The starting design is a 121-residue nanobody that sits against a helix and the preceding loop of a putative acetyltransferase from Actinomycetes.

The target sequence is: MPTAPTPVVLEGRLVRLEPLSTAHVPALFAAGGRDEEVWRHLSAPTPQTEDDLRAIVTARLADAARGHRLPLAVLDRASTAAIGTTNLHSWDVRTGRIEIGGSWLGRRWWRTGANREAKLLLMAHAFDTLGFTEIRWRVDAANTRSRQAVTRLGARPANPAAASSASHGLLHYTLPATTWPATRTRLTADR

The starting nanobody is: QVQLQESGGGLVQAGGSLRLSCAASGRTSNIFIMGWYRQAPGKERELVATITRSGWAFYADSVRGRFTIARDNAKNTVYLQMNSLNPEDTAVYYCNALAYGQSRTATYDYWGQGTQVTVSS

All structures and binding effects here are computed rather than measured. Numbering is sequential along each chain, without an antibody scheme.

In the binder's CDR2, Trp56 lies between the target's loop and helix, Phe58 rests on target Ala44 and Ala59, and Thr52 and Ser54 hydrogen-bond to target Asp52. Binder Phe32 and Ile33 in CDR1, and Leu98 and Tyr100 in CDR3, line the helix, while binder Arg104 forms a salt bridge with target Asp51.

Would you agree that A57G makes a better binder than the start? Agreed: it is predicted to bind better and becomes the running best. Binder residue 57 only grazes target Pro45 either way, so contacts do not explain the gain. Glycine's backbone freedom may help CDR2 settle.

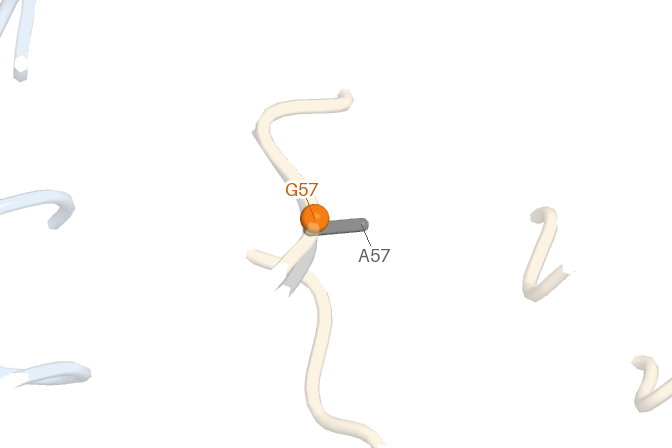
A57G, with no target residue near enough to draw; close-ups show old side chains gray, new ones orange and target residues blue. Only one of the repeated predictions is pictured each time, with dashes for its possible hydrogen bonds; the discussion ignores those that don't recur across predictions.

Is W56V bad news for binding? Yes, predicted binding suffers badly. The tryptophan covers target Ala44, Pro45, Pro47, Asp52, Ala55 and Ile56, and hydrogen-bonds to the backbone of Pro45 and Thr46. With valine no reliable pose emerges, probably because its small side chain can neither fill that space nor donate a hydrogen bond.

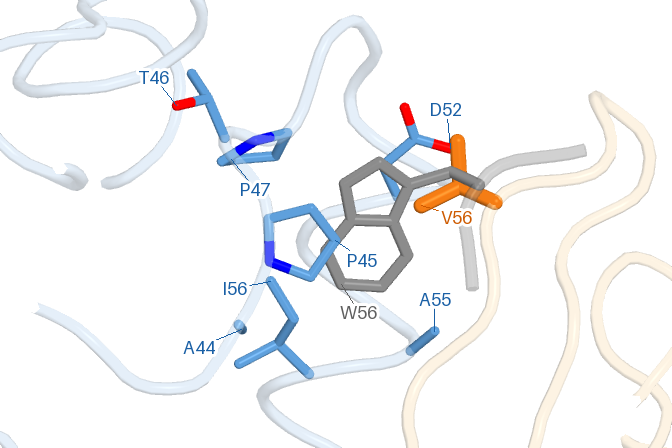
W56V beside target Pro45, Thr46, Pro47 and Ile56.

Is binding worse or better with F32Y? Far worse, by prediction. Binder Phe32 leans on target Asp51 and Arg54, whereas tyrosine keeps only Asp51. The added hydroxyl may push the ring away from the arginine.

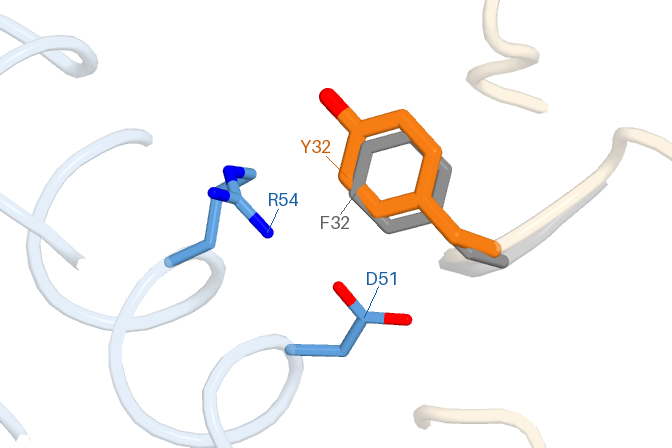
F32Y beside target Asp51 and Arg54.

Can you make T50E without worrying about binding? No, binding is expected to drop sharply. Binder Thr50 just brushes target Ala55, and the glutamate variant finds no dependable placement. A longer, charged side chain may fit poorly against this nonpolar stretch of helix.

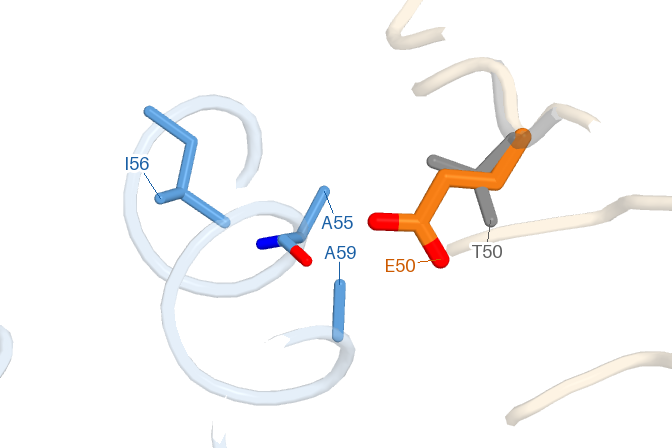
T50E laid onto the earlier pose, with target Ala55, Ile56 and Ala59.

Is G57S a neutral mutation? No, it is modelled as very detrimental. Serine skims target Pro45 as glycine does, but neighbouring binder Phe58 loses contact with target Ala59. Even a small side chain here may reshape CDR2.

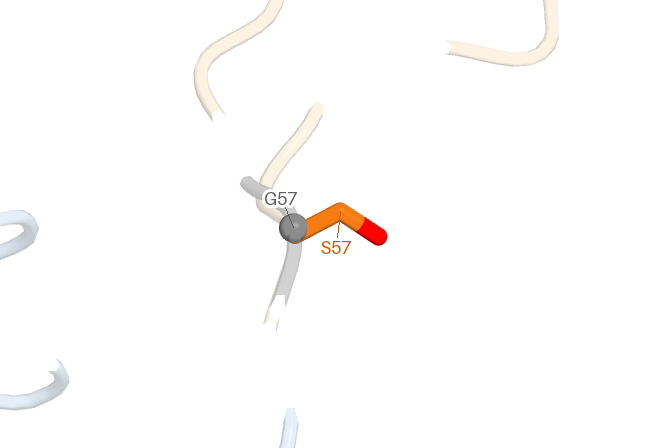
G57S, with no target residue close enough to show.

In your view, does I33W make the binder stick better? No, predicted binding is much worse. Binder Ile33 rests against target Ala55, while tryptophan leaves the complex without a convincing arrangement. Its double ring is probably too bulky so near the helix.

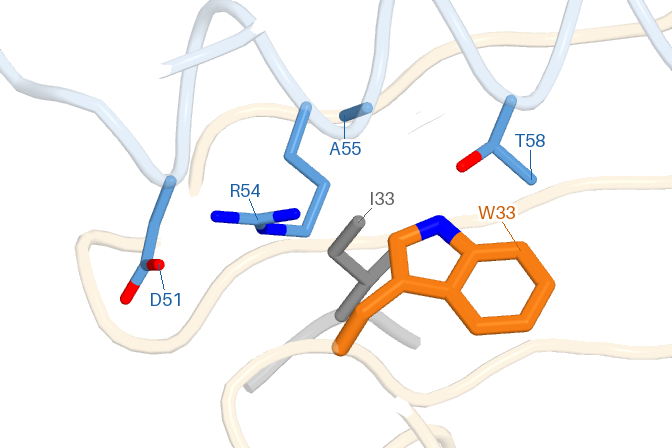
I33W beside target Asp51, Arg54, Ala55 and Thr58.

Would you agree that F58Y beats the running best? Disagree; it is predicted to bind worse. Tyrosine keeps phenylalanine's contacts with target Ala44 and Ala59 and adds a hydrogen bond to Arg60, so contacts alone do not explain the decline. Perhaps that bond fails to repay the cost of stripping water from the hydroxyl.

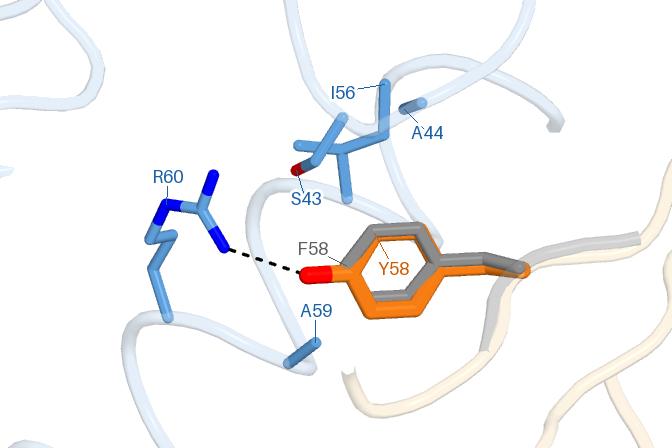
F58Y beside target Ala44, Ala59 and Arg60.

Does W56R spell trouble? Yes, computed binding falls steeply. The tryptophan's fit between the target's loop and helix gives way to no clear pose. Arginine is long and can donate hydrogen bonds, so this result, alongside valine's, suggests that the broad aromatic surface matters.

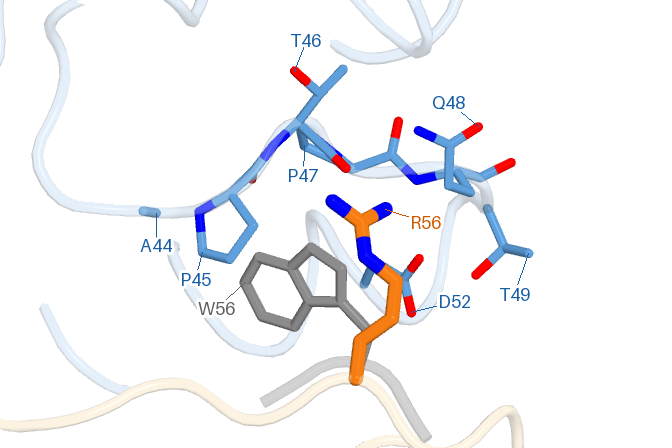
W56R laid onto the earlier pose, with target Pro45, Pro47 and Asp52.

Does T52R weaken or strengthen binding? It greatly weakens predicted binding. Binder Thr52 touches and hydrogen-bonds to target Asp52. Arginine offers that aspartate an opposite charge, yet the variant has no settled placement, perhaps because the space suits only a short side chain.

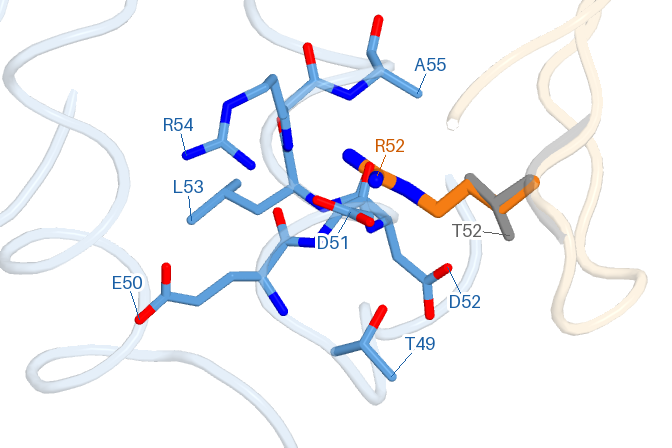
T52R laid onto the earlier pose, with target Asp51, Asp52 and Ala55.

Could you order G57Q without fear of losing binding? No, a large loss is expected. Glutamine, like glycine, hardly reaches target Pro45, and binder Phe58 again leaves target Ala59. Alanine, serine and glutamine all trail glycine, suggesting that this position does best without a side chain.

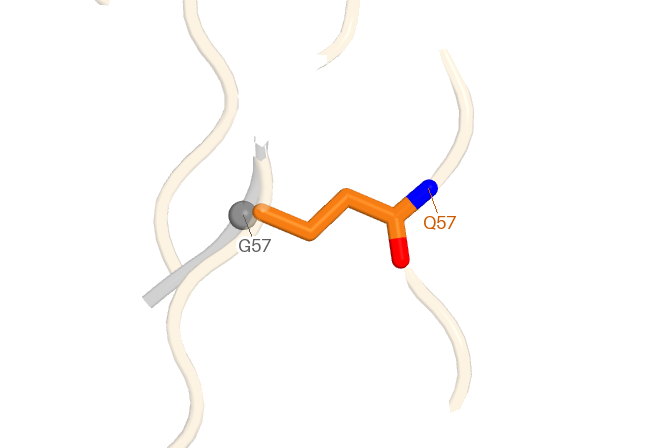
G57Q, with no target residue near enough to appear.

Is I31L/I33A/T107A neutral for binding? No, it is predicted to be beneficial, and all three mutations join A57G in the running best. Binder residues 31 and 107 have no lasting target contact before or after, and Ala33 gives up isoleucine's contact with target Ala55.

Elsewhere, binder Thr105 gains a backbone hydrogen bond to target Thr22, while binder Phe58 leaves target Ala59 and binder Arg104 loses its salt bridge with target Asp51. The loops may settle a little differently, but no single mutation can take the credit. The lost Ala59 contact also cautions against blaming it alone for the results at binder position 57.

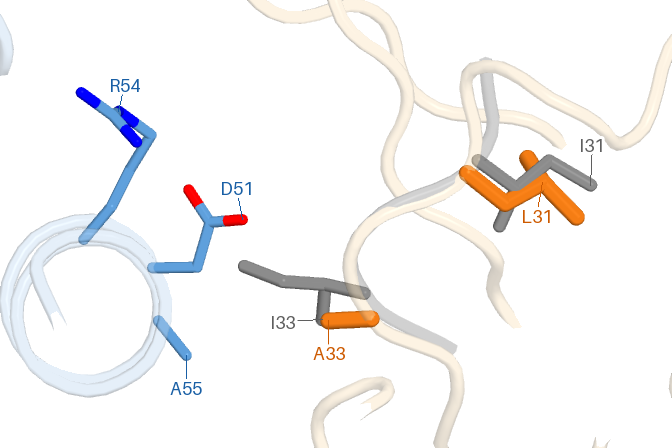
I33A and I31L, with target Asp51, Arg54 and Ala55.

What do you think: does G57N/L98Y/Y100P tighten binding? No, modelled binding is far weaker. In the running best, binder Leu98 meets target Thr58, and binder Tyr100 hydrogen-bonds to target Asp51 and lies against Arg54. The variant has no trustworthy pose. Proline's rigid backbone, extra bulk at 98 and the loss of Gly57 could each contribute.

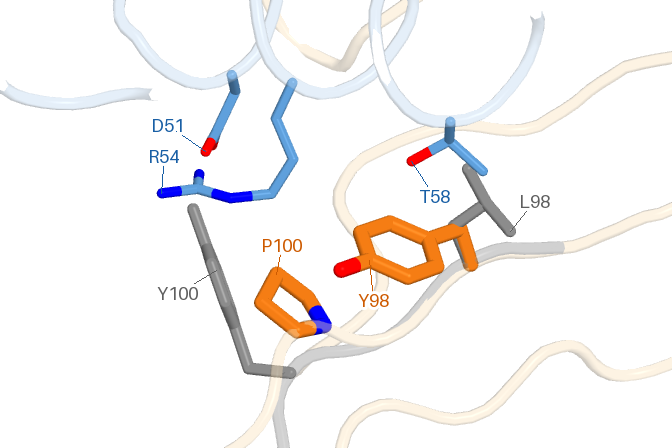
Y100P and L98Y laid onto the earlier pose, with target Asp51, Arg54 and Thr58.

Would you accept the claim that F32N/W56G/R104Y outdoes the running best? You should not: predicted binding is much poorer, with no definite placement. Binder Arg104 only grazes target Arg54 beforehand, so the likelier causes are removing Phe32's ring from the target helix and Trp56's from the adjoining loop, though this trial cannot separate them.

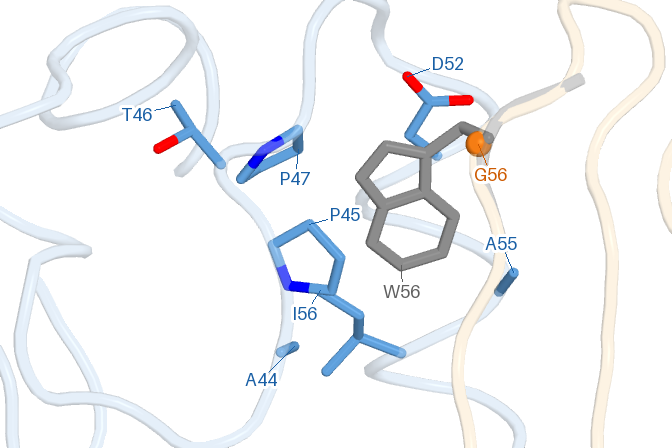
W56G laid onto the earlier pose, with target Pro45, Pro47 and Ile56.

Frankly, is F32R/T50G/L98N bad news? Yes, predicted binding suffers heavily, and no credible pose remains. Arginine would bring positive charge to where binder Phe32 meets target Arg54, asparagine replaces leucine's nonpolar surface at target Thr58, and glycine removes threonine's faint touch on target Ala55. Any of these may matter.

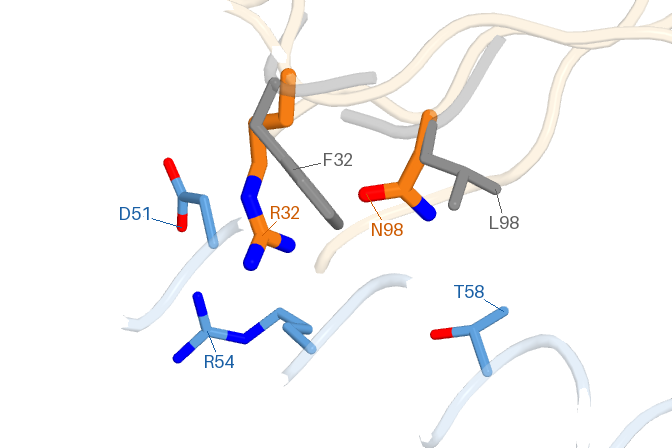
F32R and L98N laid onto the earlier pose, with target Asp51, Arg54 and Thr58.

Is binding better or worse with F32D/W56F/Y100R? Much worse in the prediction, and the pose shifts. Binder residues 32 and 100 lose their hold on target Asp51 and Arg54. Binder Phe56 retains much of tryptophan's packing but loses target Ala44 and the hydrogen bonds to the loop's backbone.

Binder Tyr37 now reaches target Arg66, and binder Phe58 reaches target Ile56 and Ala59, while binder Thr52 stops packing against target Asp52 and binder Thr105 loses its bond to target Thr22. The new contacts apparently cannot offset the combined losses.

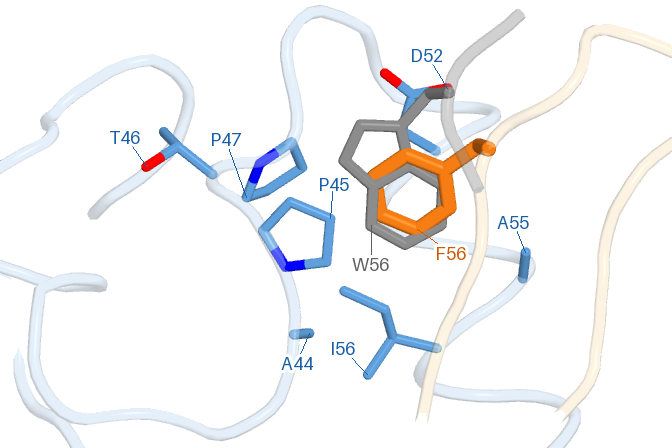
W56F beside target Pro45, Pro47, Asp52 and Ile56.

Can you make F58W without sacrificing binding? Yes, binding is expected to improve, and the mutation joins the running best. Where binder Phe58 rests only on target Ala44, tryptophan spreads over target Ser43, Ala44, Pro45, Ile56, Ala59 and Arg60, and hydrogen-bonds to the Ser43 backbone. The larger ring system probably helps by spanning loop and helix while offering a hydrogen-bond donor.

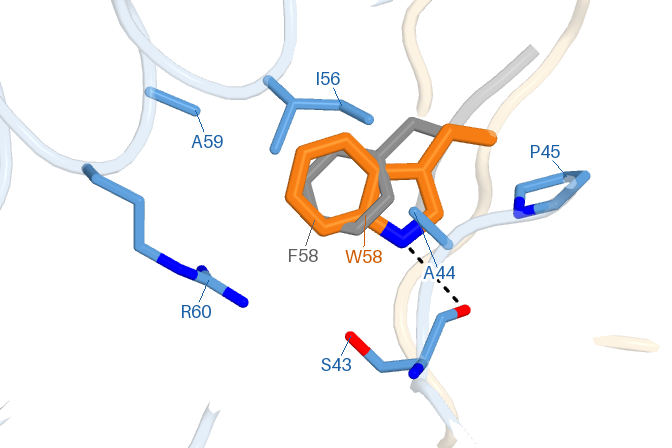
F58W beside target Ser43, Ala44, Ile56 and Arg60.

Does F32D/T52L/W56K leave binding unchanged? No, it is computed to be severely detrimental, and the binder's placement becomes uncertain. Aspartate puts a like charge where Phe32 meets target Asp51, leucine cannot make threonine's hydrogen bond to target Asp52, and lysine lacks tryptophan's flat face for the target prolines. Their separate shares are unknown.

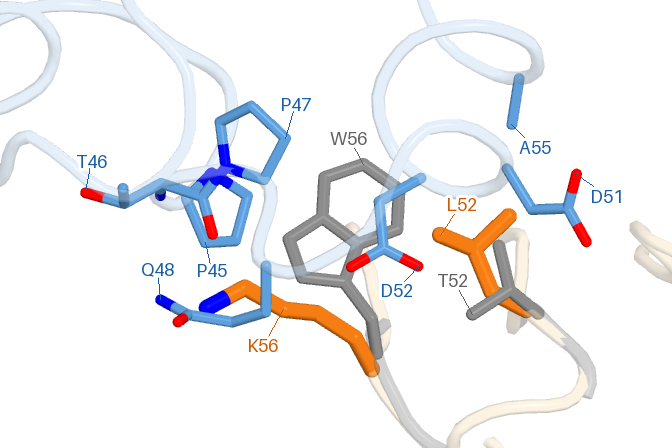
W56K and T52L laid onto the earlier pose, with target Pro45, Pro47 and Asp52.

Would you say W58R helps the binder stick? No, predicted binding is far worse. Arginine keeps target Ala44 and Pro45 but loses tryptophan's helix packing and Ser43 hydrogen bond. It also sits near target Arg60, which probably repels it. A new contact between binder Leu98 and target Ala55 does not appear to compensate.

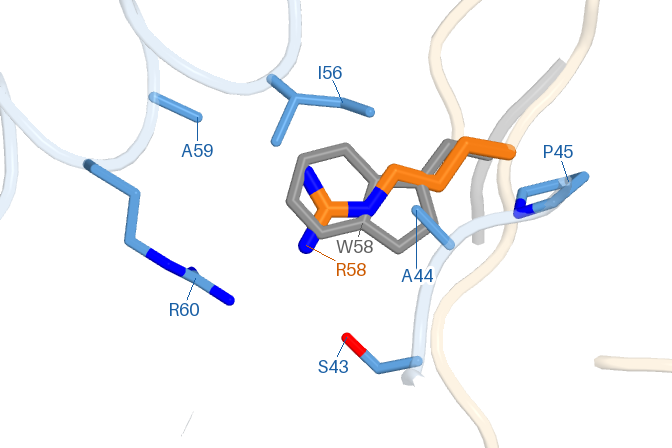
W58R beside target Ala44, Pro45 and Arg60.

The overall best design carries I31L/I33A/A57G/F58W/T107A. It is predicted to bind far better than the start, and its interface is modelled with confidence.

Its sequence is: QVQLQESGGGLVQAGGSLRLSCAASGRTSNLFAMGWYRQAPGKERELVATITRSGWGWYADSVRGRFTIARDNAKNTVYLQMNSLNPEDTAVYYCNALAYGQSRTAAYDYWGQGTQVTVSS

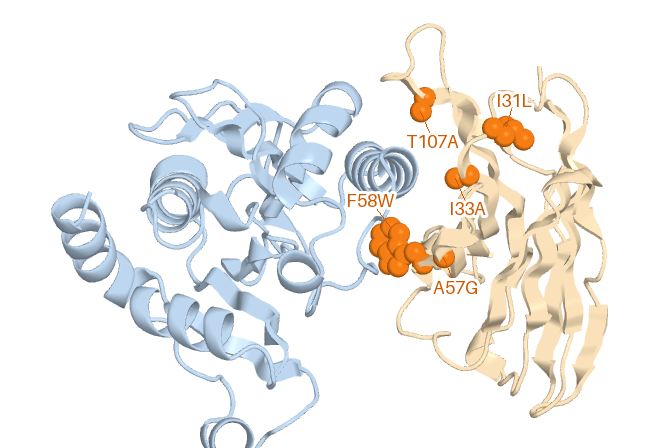
The final complex, with the target pale blue, the binder pale orange and side chains that differ from the start as orange spheres.

Against this target, the predictions favor tryptophans at binder positions 56 and 58, each bridging the target's loop and helix and hydrogen-bonding to the loop's backbone, with glycine between them. They favor a short hydrogen-bonding side chain at binder 52, facing target Asp52 alongside binder Ser54, and phenylalanine at binder 32 against target Asp51 and Arg54.

The favored design also keeps binder Leu98 on target Thr58 and binder Tyr100 on target Asp51 and Arg54. At the edges, binder Thr105 meets target Thr22 and Ala23, and the binder's framework Glu44 and Arg64 hydrogen-bond to target His68 and the Ser43 backbone, respectively. None of these supporting positions is tested alone.

In the binder, the predictions argue against bulk at 33, long charged side chains at 50 and 52, added hydroxyls on the rings at 32 and 58, positive charge near target Arg60, and replacing either tryptophan. Although the site is rich in charged residues, they favor closely fitted aromatic surfaces and hydrogen bonds over added charges.